Researcher: The target is a cation transporter from Pseudomonadota, possibly just one domain of it.

Target sequence: MIAGIDTTRFRVEGMDCASCATKVDTAVRRIEGVEEVSVSVVSGTMTVMHATGTDLGAVAGKVSKLGY

Starting binder: SLSPDEVELLNLVNRELKRVVRRMSRREKRRYVERPEELERLFNRKTDRMVRRFYRRKGLDSPRRVRRTQRRLRRIMLKEMREVRAVWREELAN

Co-folded model of the target and the binder:
Amino acid sequence: MIAGIDTTRFRVEGMDCASCATKVDTAVRRIEGVEEVSVSVVSGTMTVMHATGTDLGAVAGKVSKLGY
Amino acid sequence: SLSPDEVELLNLVNRELKRVVRRMSRREKRRYVERPEELERLFNRKTDRMVRRFYRRKGLDSPRRVRRTQRRLRRIMLKEMREVRAVWREELAN
């Protein structure tokens, strides 16, 4: 486990296609503090590995702005 | 690198597996968390069948095309299965 890095899982509703998942992955990776993103259509979740101080509201807001 | 047909097929497989996963009981989730090879076999059987049916309906079901697509989608579905298992492990720990 790397100090100062957290993993947070988000539920992402309405993400039913591969291109939808790619858009979410790409957008969230650009947010400051985000180290890795894993998006799953089947589970309907996004898992984000990020620095402890990362603005998780910005992460959720970005997903919401994409329509999810 | 996925063709338009392969993308359409991936979307169909994703939708079906999402439906299957969403309806699972707590007992089934516990079983599959403990025996991930059984979950992988379930995902693979559904994927393989859907690939064959898809190409058969289009008259494009050469053995080479079917096997290639099955391999590609199985790799993607293995990643999906691992995420499903991880979500269930957390759910069951609560």

Modeller: Every structure and every effect on binding here is a computed prediction, not a measurement.

Researcher: The binder's K18, in helix 1, forms a salt bridge with target D16 and rests against V42. Does K18V hurt or help binding?

Modeller: It is predicted to hurt badly. Valine touches target V41 instead, and the salt bridge disappears. Binder R15 now meets D16, but E83 and V87 lose contacts elsewhere. A short, uncharged side chain probably cannot replace lysine's reach toward the acidic loop.

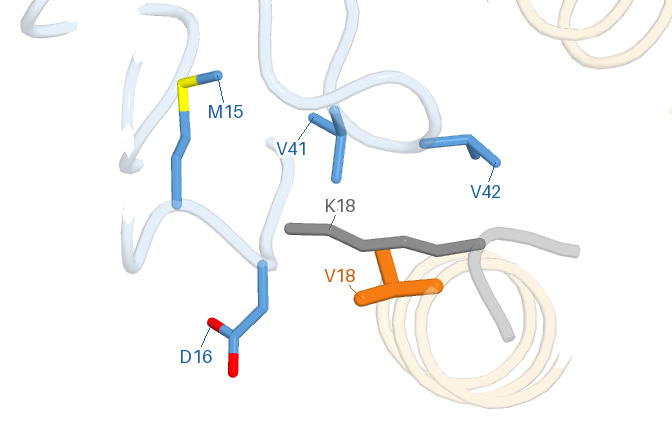
K18V beside target M15, D16, V41 and V42, with the old side chain gray, the new one orange and target residues blue, as in all close-ups. Throughout, dashed lines are the polar contacts of just the one model drawn; a bond that most other predictions lack is treated as absent in the text.

Researcher: Also in helix 1, N11 touches target C17 and hydrogen-bonds to the backbone of A18. Is N11M an improvement?

Modeller: No, a large predicted regression, with no dependable placement of the binder. Methionine lacks asparagine's amide, so the backbone hydrogen bond may be an important anchor.

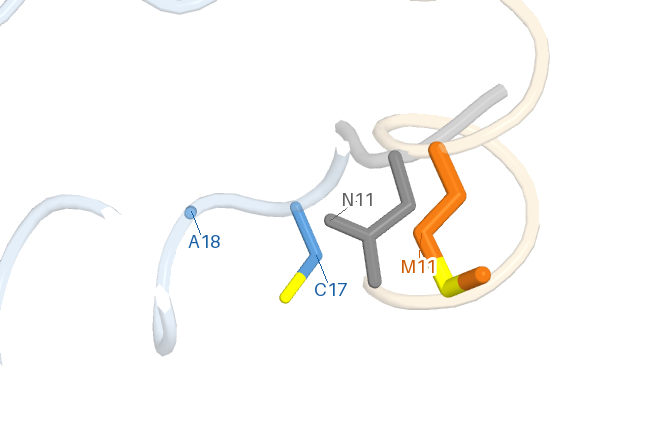
N11M with target C17 and A18.

Researcher: In binder helix 4, V84 sits against target V42 and S43. Can you tell me whether V84N damages the interface?

Modeller: Yes, binding likely suffers severely, and the predicted arrangement becomes uncertain. Burying a polar amide against the target's valine would probably cost it water without supplying hydrogen-bond partners.

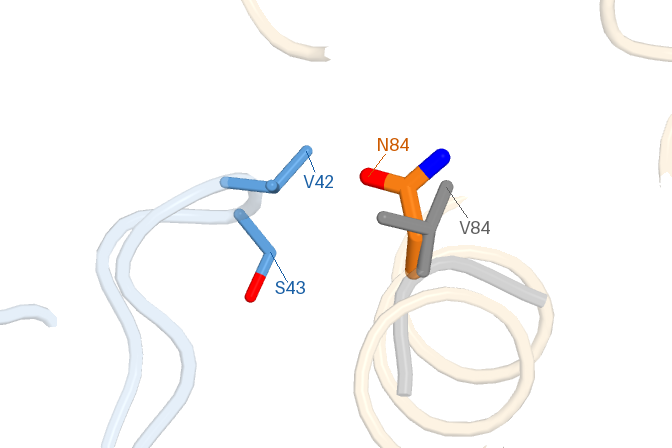
V84N with target V42 and S43.

Researcher: Binder L17 meets target V42 from helix 1. Say whether L17F hurts or helps.

Modeller: It hurts predicted binding. Phenylalanine still touches V42, and binder E83 even gains a salt bridge with target R9. The contacts don't explain the loss, though a rigid ring may fit less well than leucine.

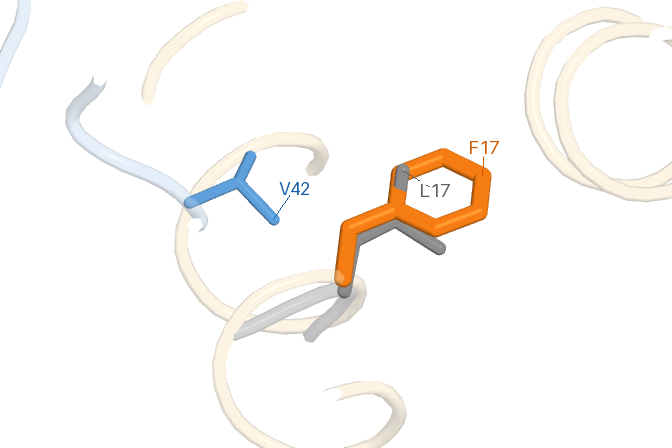
L17F with target V42.

Researcher: N14, in binder helix 1, lies against target V41. Does N14D represent an improvement?

Modeller: No, the modelled regression is large. Aspartate keeps that contact and is nearly the same shape, which suggests that a negative charge is poorly tolerated beside the hydrophobic valine.

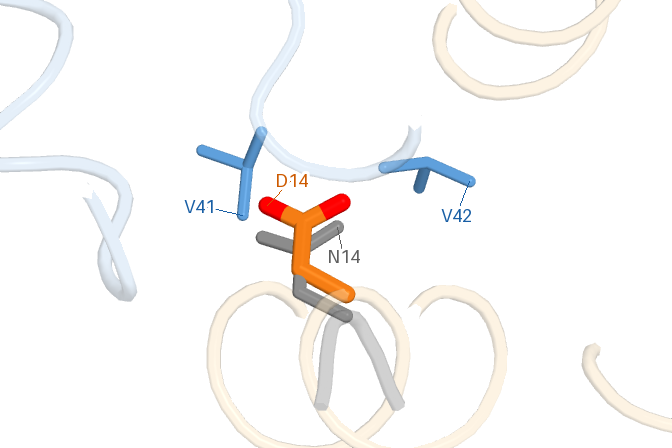
N14D with target V41 and V42.

Researcher: Binder L10 touches target A18, while E83, in helix 4, hydrogen-bonds to S38 and lies against S40. Would L10F/E83N damage the interface?

Modeller: Yes, binding likely suffers. F10 has no consistent contact with the target, and the shorter N83 keeps S40 but loses the bond to S38. Either loss could be responsible.

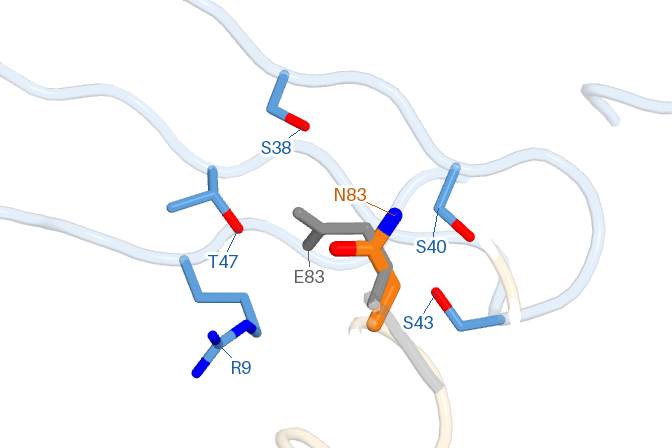
E83N with target R9, S38, S40, S43 and T47.

Researcher: Back at binder N11, which touches target C17 and bonds to the A18 backbone, does N11F hurt or help?

Modeller: It hurts greatly in the prediction. The ring only grazes target D16 and C17. Like methionine, it cannot replace the amide's hydrogen bond, so this spot seems to favor a small polar group over hydrophobic bulk.

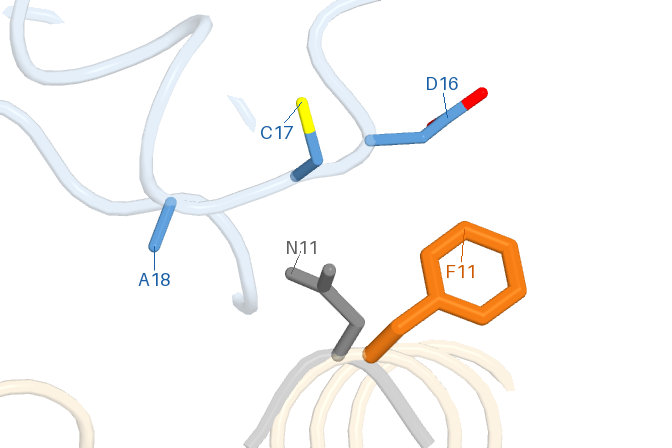
N11F with target D16, C17 and A18.

Researcher: Binder V20, in helix 1, has no regular target contact, and E83 meets target S38 and S40. Is V20E/E83M an improvement?

Modeller: Yes, a predicted improvement, and it becomes the parent. E20 stays clear of the target, while M83 trades the hydrogen bond for packing against S38 and S40. A flexible, nonpolar side chain may suit that strand, although the pair leaves the credit unsettled.

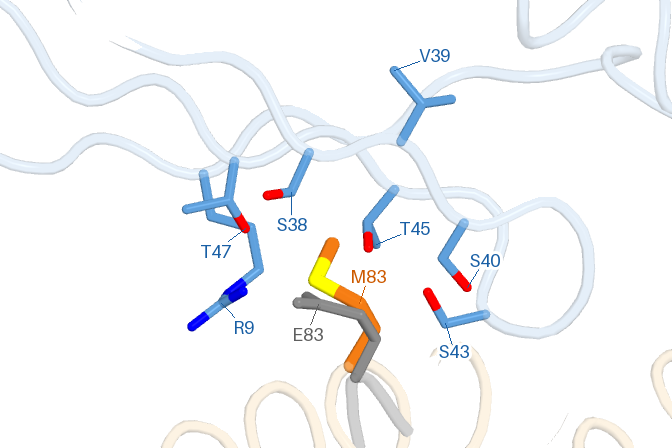
E83M with target residues including S38, V39 and S40.

Researcher: In helix 4, V84 contacts target V42 and S43, and E90 forms a salt bridge with target R9. Can you tell me whether V84Y/E90D damages the interface?

Modeller: Yes, binding likely suffers severely, and no convincing complex emerges. Tyrosine may overfill valine's space, and aspartate may fall short of R9. Their separate effects are unknown.

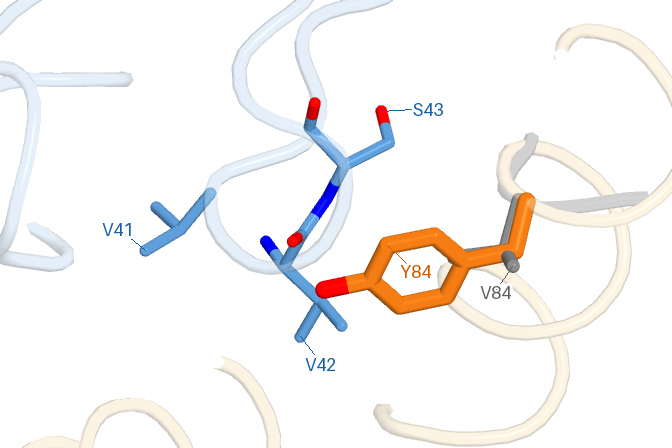
V84Y laid onto the parent's pose, with target V41, V42 and S43.

Researcher: Binder V87, also in helix 4, rests against target R9 and T45. Say whether V87R hurts or helps.

Modeller: It helps predicted binding and is carried forward. Arginine lies along target R11 and T45 and hydrogen-bonds to the S43 backbone. Binder K79 also gains a bond to the backbone of target V39, M83 reaches M46, and E90 sits closer against R9. These gains apparently outweigh the like charge on R11.

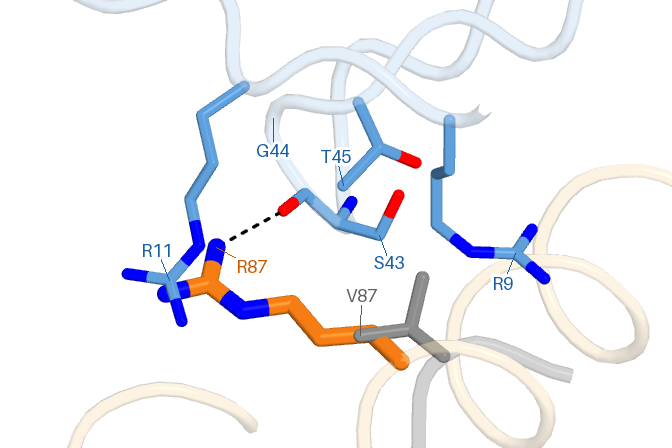
V87R with target R9, R11, S43, G44 and T45.

Researcher: In the parent, N14 touches target V41 and V42, and L17 touches V42. Does N14R/L17Y represent an improvement?

Modeller: No, a large predicted regression. R14 keeps only V41, while Y17 stays on V42. Binder N11 loses target C17, and K18 loses V42 and a bond to the M15 backbone. The larger side chains may displace helix 1, but neither can be blamed alone.

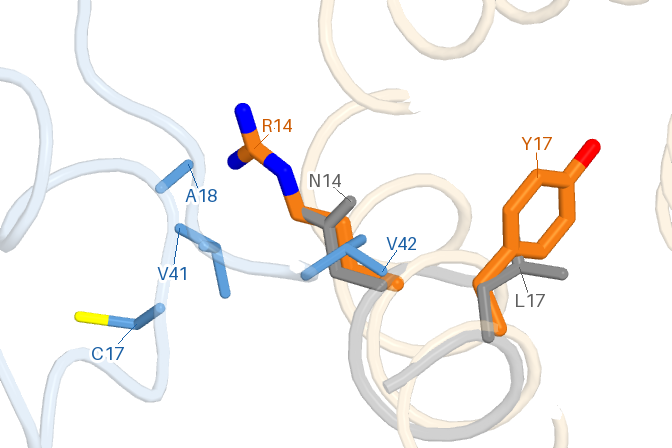
N14R/L17Y with target C17, A18, V41 and V42.

Researcher: With binder N14 still against target V41 and V42, would N14L damage the interface?

Modeller: No, it likely benefits binding, and this is the new parent. Leucine spans target A18 and V41. Binder K18 adds contact with V41, and R15 bonds to the D16 backbone. A medium-sized hydrophobic residue seems to match this nonpolar patch, consistent with aspartate's poor showing.

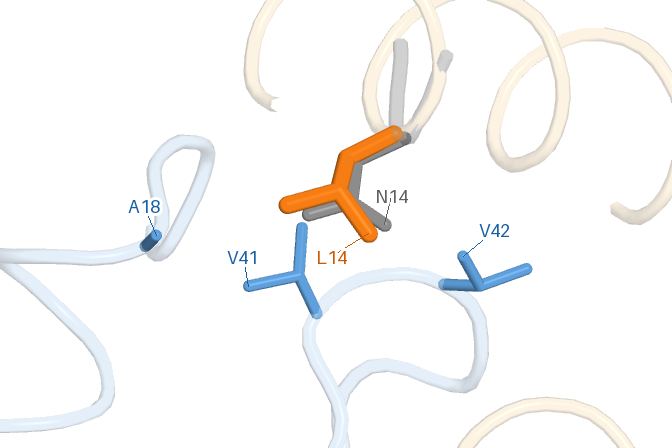
N14L with target A18, V41 and V42.

Researcher: Binder L17 touches target V42, and M83 now covers S38, V39, S40 and M46. Does L17F/M83E hurt or help?

Modeller: It is predicted to hurt badly. F17 keeps V42, but binder F43, in helix 3, loses it. E83 retains S40 and hydrogen-bonds to target T47, giving up methionine's broader coverage. L17F was unfavorable alone, so the reversion to glutamate may be only part of the cause.

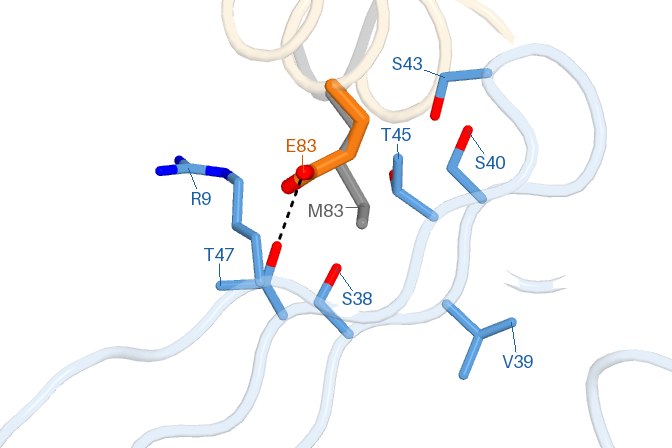
M83E with target residues including S38, V39, S40 and T47.

Researcher: Binder N11 still contacts target C17 and A18. K18 pairs with D16, touches V41 and V42, and bonds to the M15 and V41 backbones. Is N11V/K18W an improvement?

Modeller: No, a large regression in the model, which cannot settle on how the proteins meet. The amide and the charged amine both go. Each position was sensitive alone, so either change might be enough.

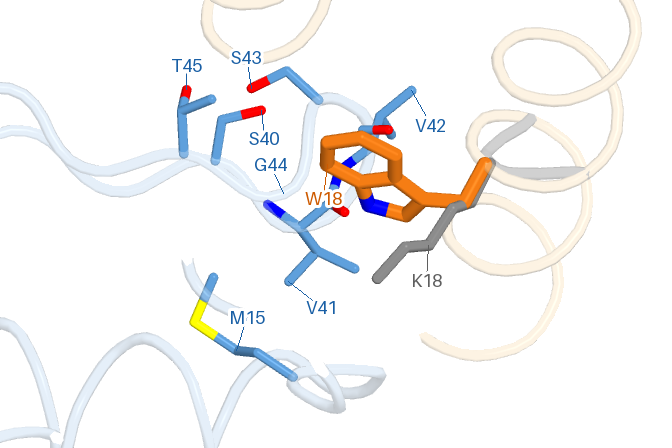
K18W laid onto the parent's pose, with target residues including M15, V41 and V42.

Researcher: A86, in binder helix 4, only brushes target R9. Can you tell me whether A86E damages the interface?

Modeller: No, binding likely holds about level, and the parent stays. Glutamate skims target T47 and forms no salt bridge with R9. The position is probably too peripheral to matter much.

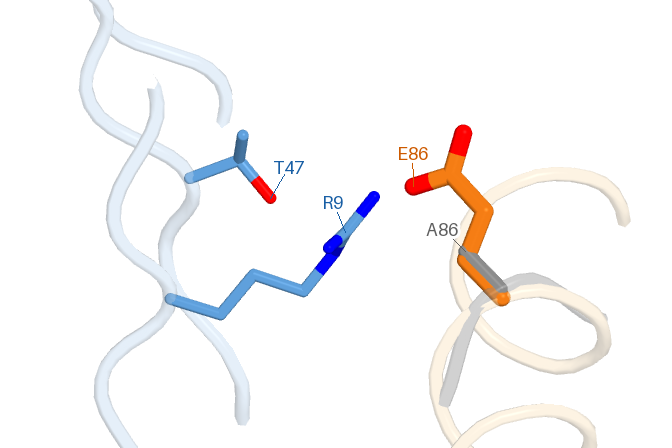
A86E with target R9 and T47.

Researcher: Binder K18 links target M15 and D16 with V41 and V42. Say whether K18P hurts or helps.

Modeller: It hurts predicted binding greatly. Proline retains only V42. Binder L14 gains target C17, but R15 loses its bond to D16. As with valine, lysine's polar contacts vanish, and proline may also distort the helix.

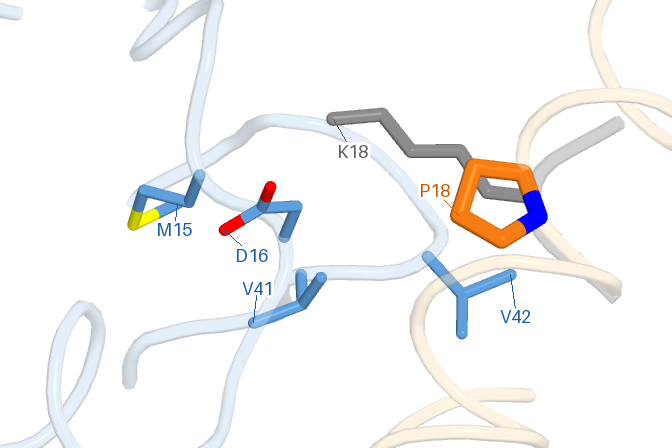
K18P with target M15, D16, V41 and V42.

Researcher: In helix 4, E80 lies against target S40 and V42 and hydrogen-bonds to S40 and the V41 and V42 backbones. Does E80Q represent an improvement?

Modeller: No, a predicted regression. Glutamine keeps those contacts, while binder K79 swaps its bond to the V39 backbone for contact with target S38. A charged carboxylate may accept these hydrogen bonds better than a neutral amide.

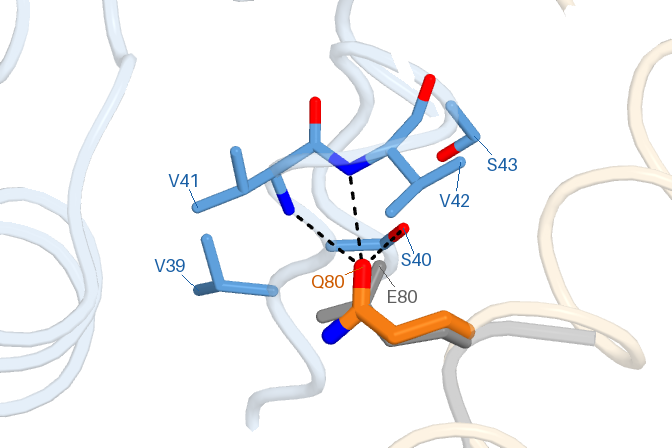
E80Q with target V39, S40, V41, V42 and S43.

Researcher: Binder R15 bonds to the backbone of target D16, and A86 brushes R9. Would R15S/A86G damage the interface?

Modeller: No, binding likely holds about the same, and the parent is kept. S15 has no lasting target contact, and G86 still skims R9. The R15 bond therefore looks dispensable, unless the mutations offset each other.

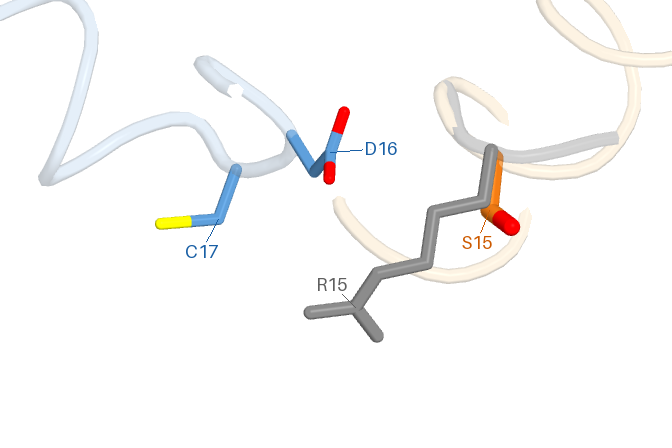
R15S with target D16 and C17.

Researcher: Which design is best overall?

Modeller: The one carrying N14L/V20E/E83M/V87R. It has a confidently modelled interface and is predicted to bind far better than the starting binder.

Its sequence: SLSPDEVELLNLVLRELKREVRRMSRREKRRYVERPEELERLFNRKTDRMVRRFYRRKGLDSPRRVRRTQRRLRRIMLKEMRMVRARWREELAN

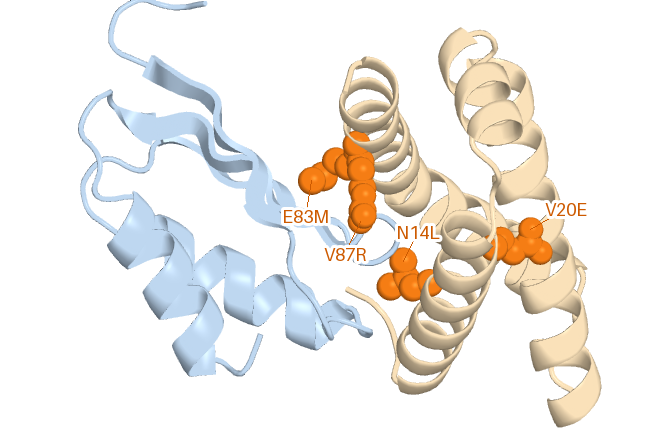
The final complex, with the target pale blue, the binder pale orange and side chains that differ from the start as orange spheres.

Researcher: What does this target want from a binder?

Modeller: The predictions favor a close nonpolar fit around the target's V41 and V42 loop, held by precise polar contacts. Binder L14, L17 and V84 supply moderately sized aliphatic side chains, supported by V21 and F43, while L10 meets target A18.

The favored polar anchors are asparagine at binder position 11 for the A18 backbone, lysine at 18 for D16 and nearby backbone, and glutamate at 80 for S40 and the loop backbone. Along the target's strands, arginine at 87 is favored for reaching the S43 backbone. Methionine at 83 and the E90 salt bridge with target R9 also look useful, though neither was changed alone. Binder positions 15 and 86 appear tolerant.

The predictions argue against negative charge at 14, an aromatic ring at 17, a polar residue at 84, neutralizing E80, and trading N11 or K18 for hydrophobic side chains.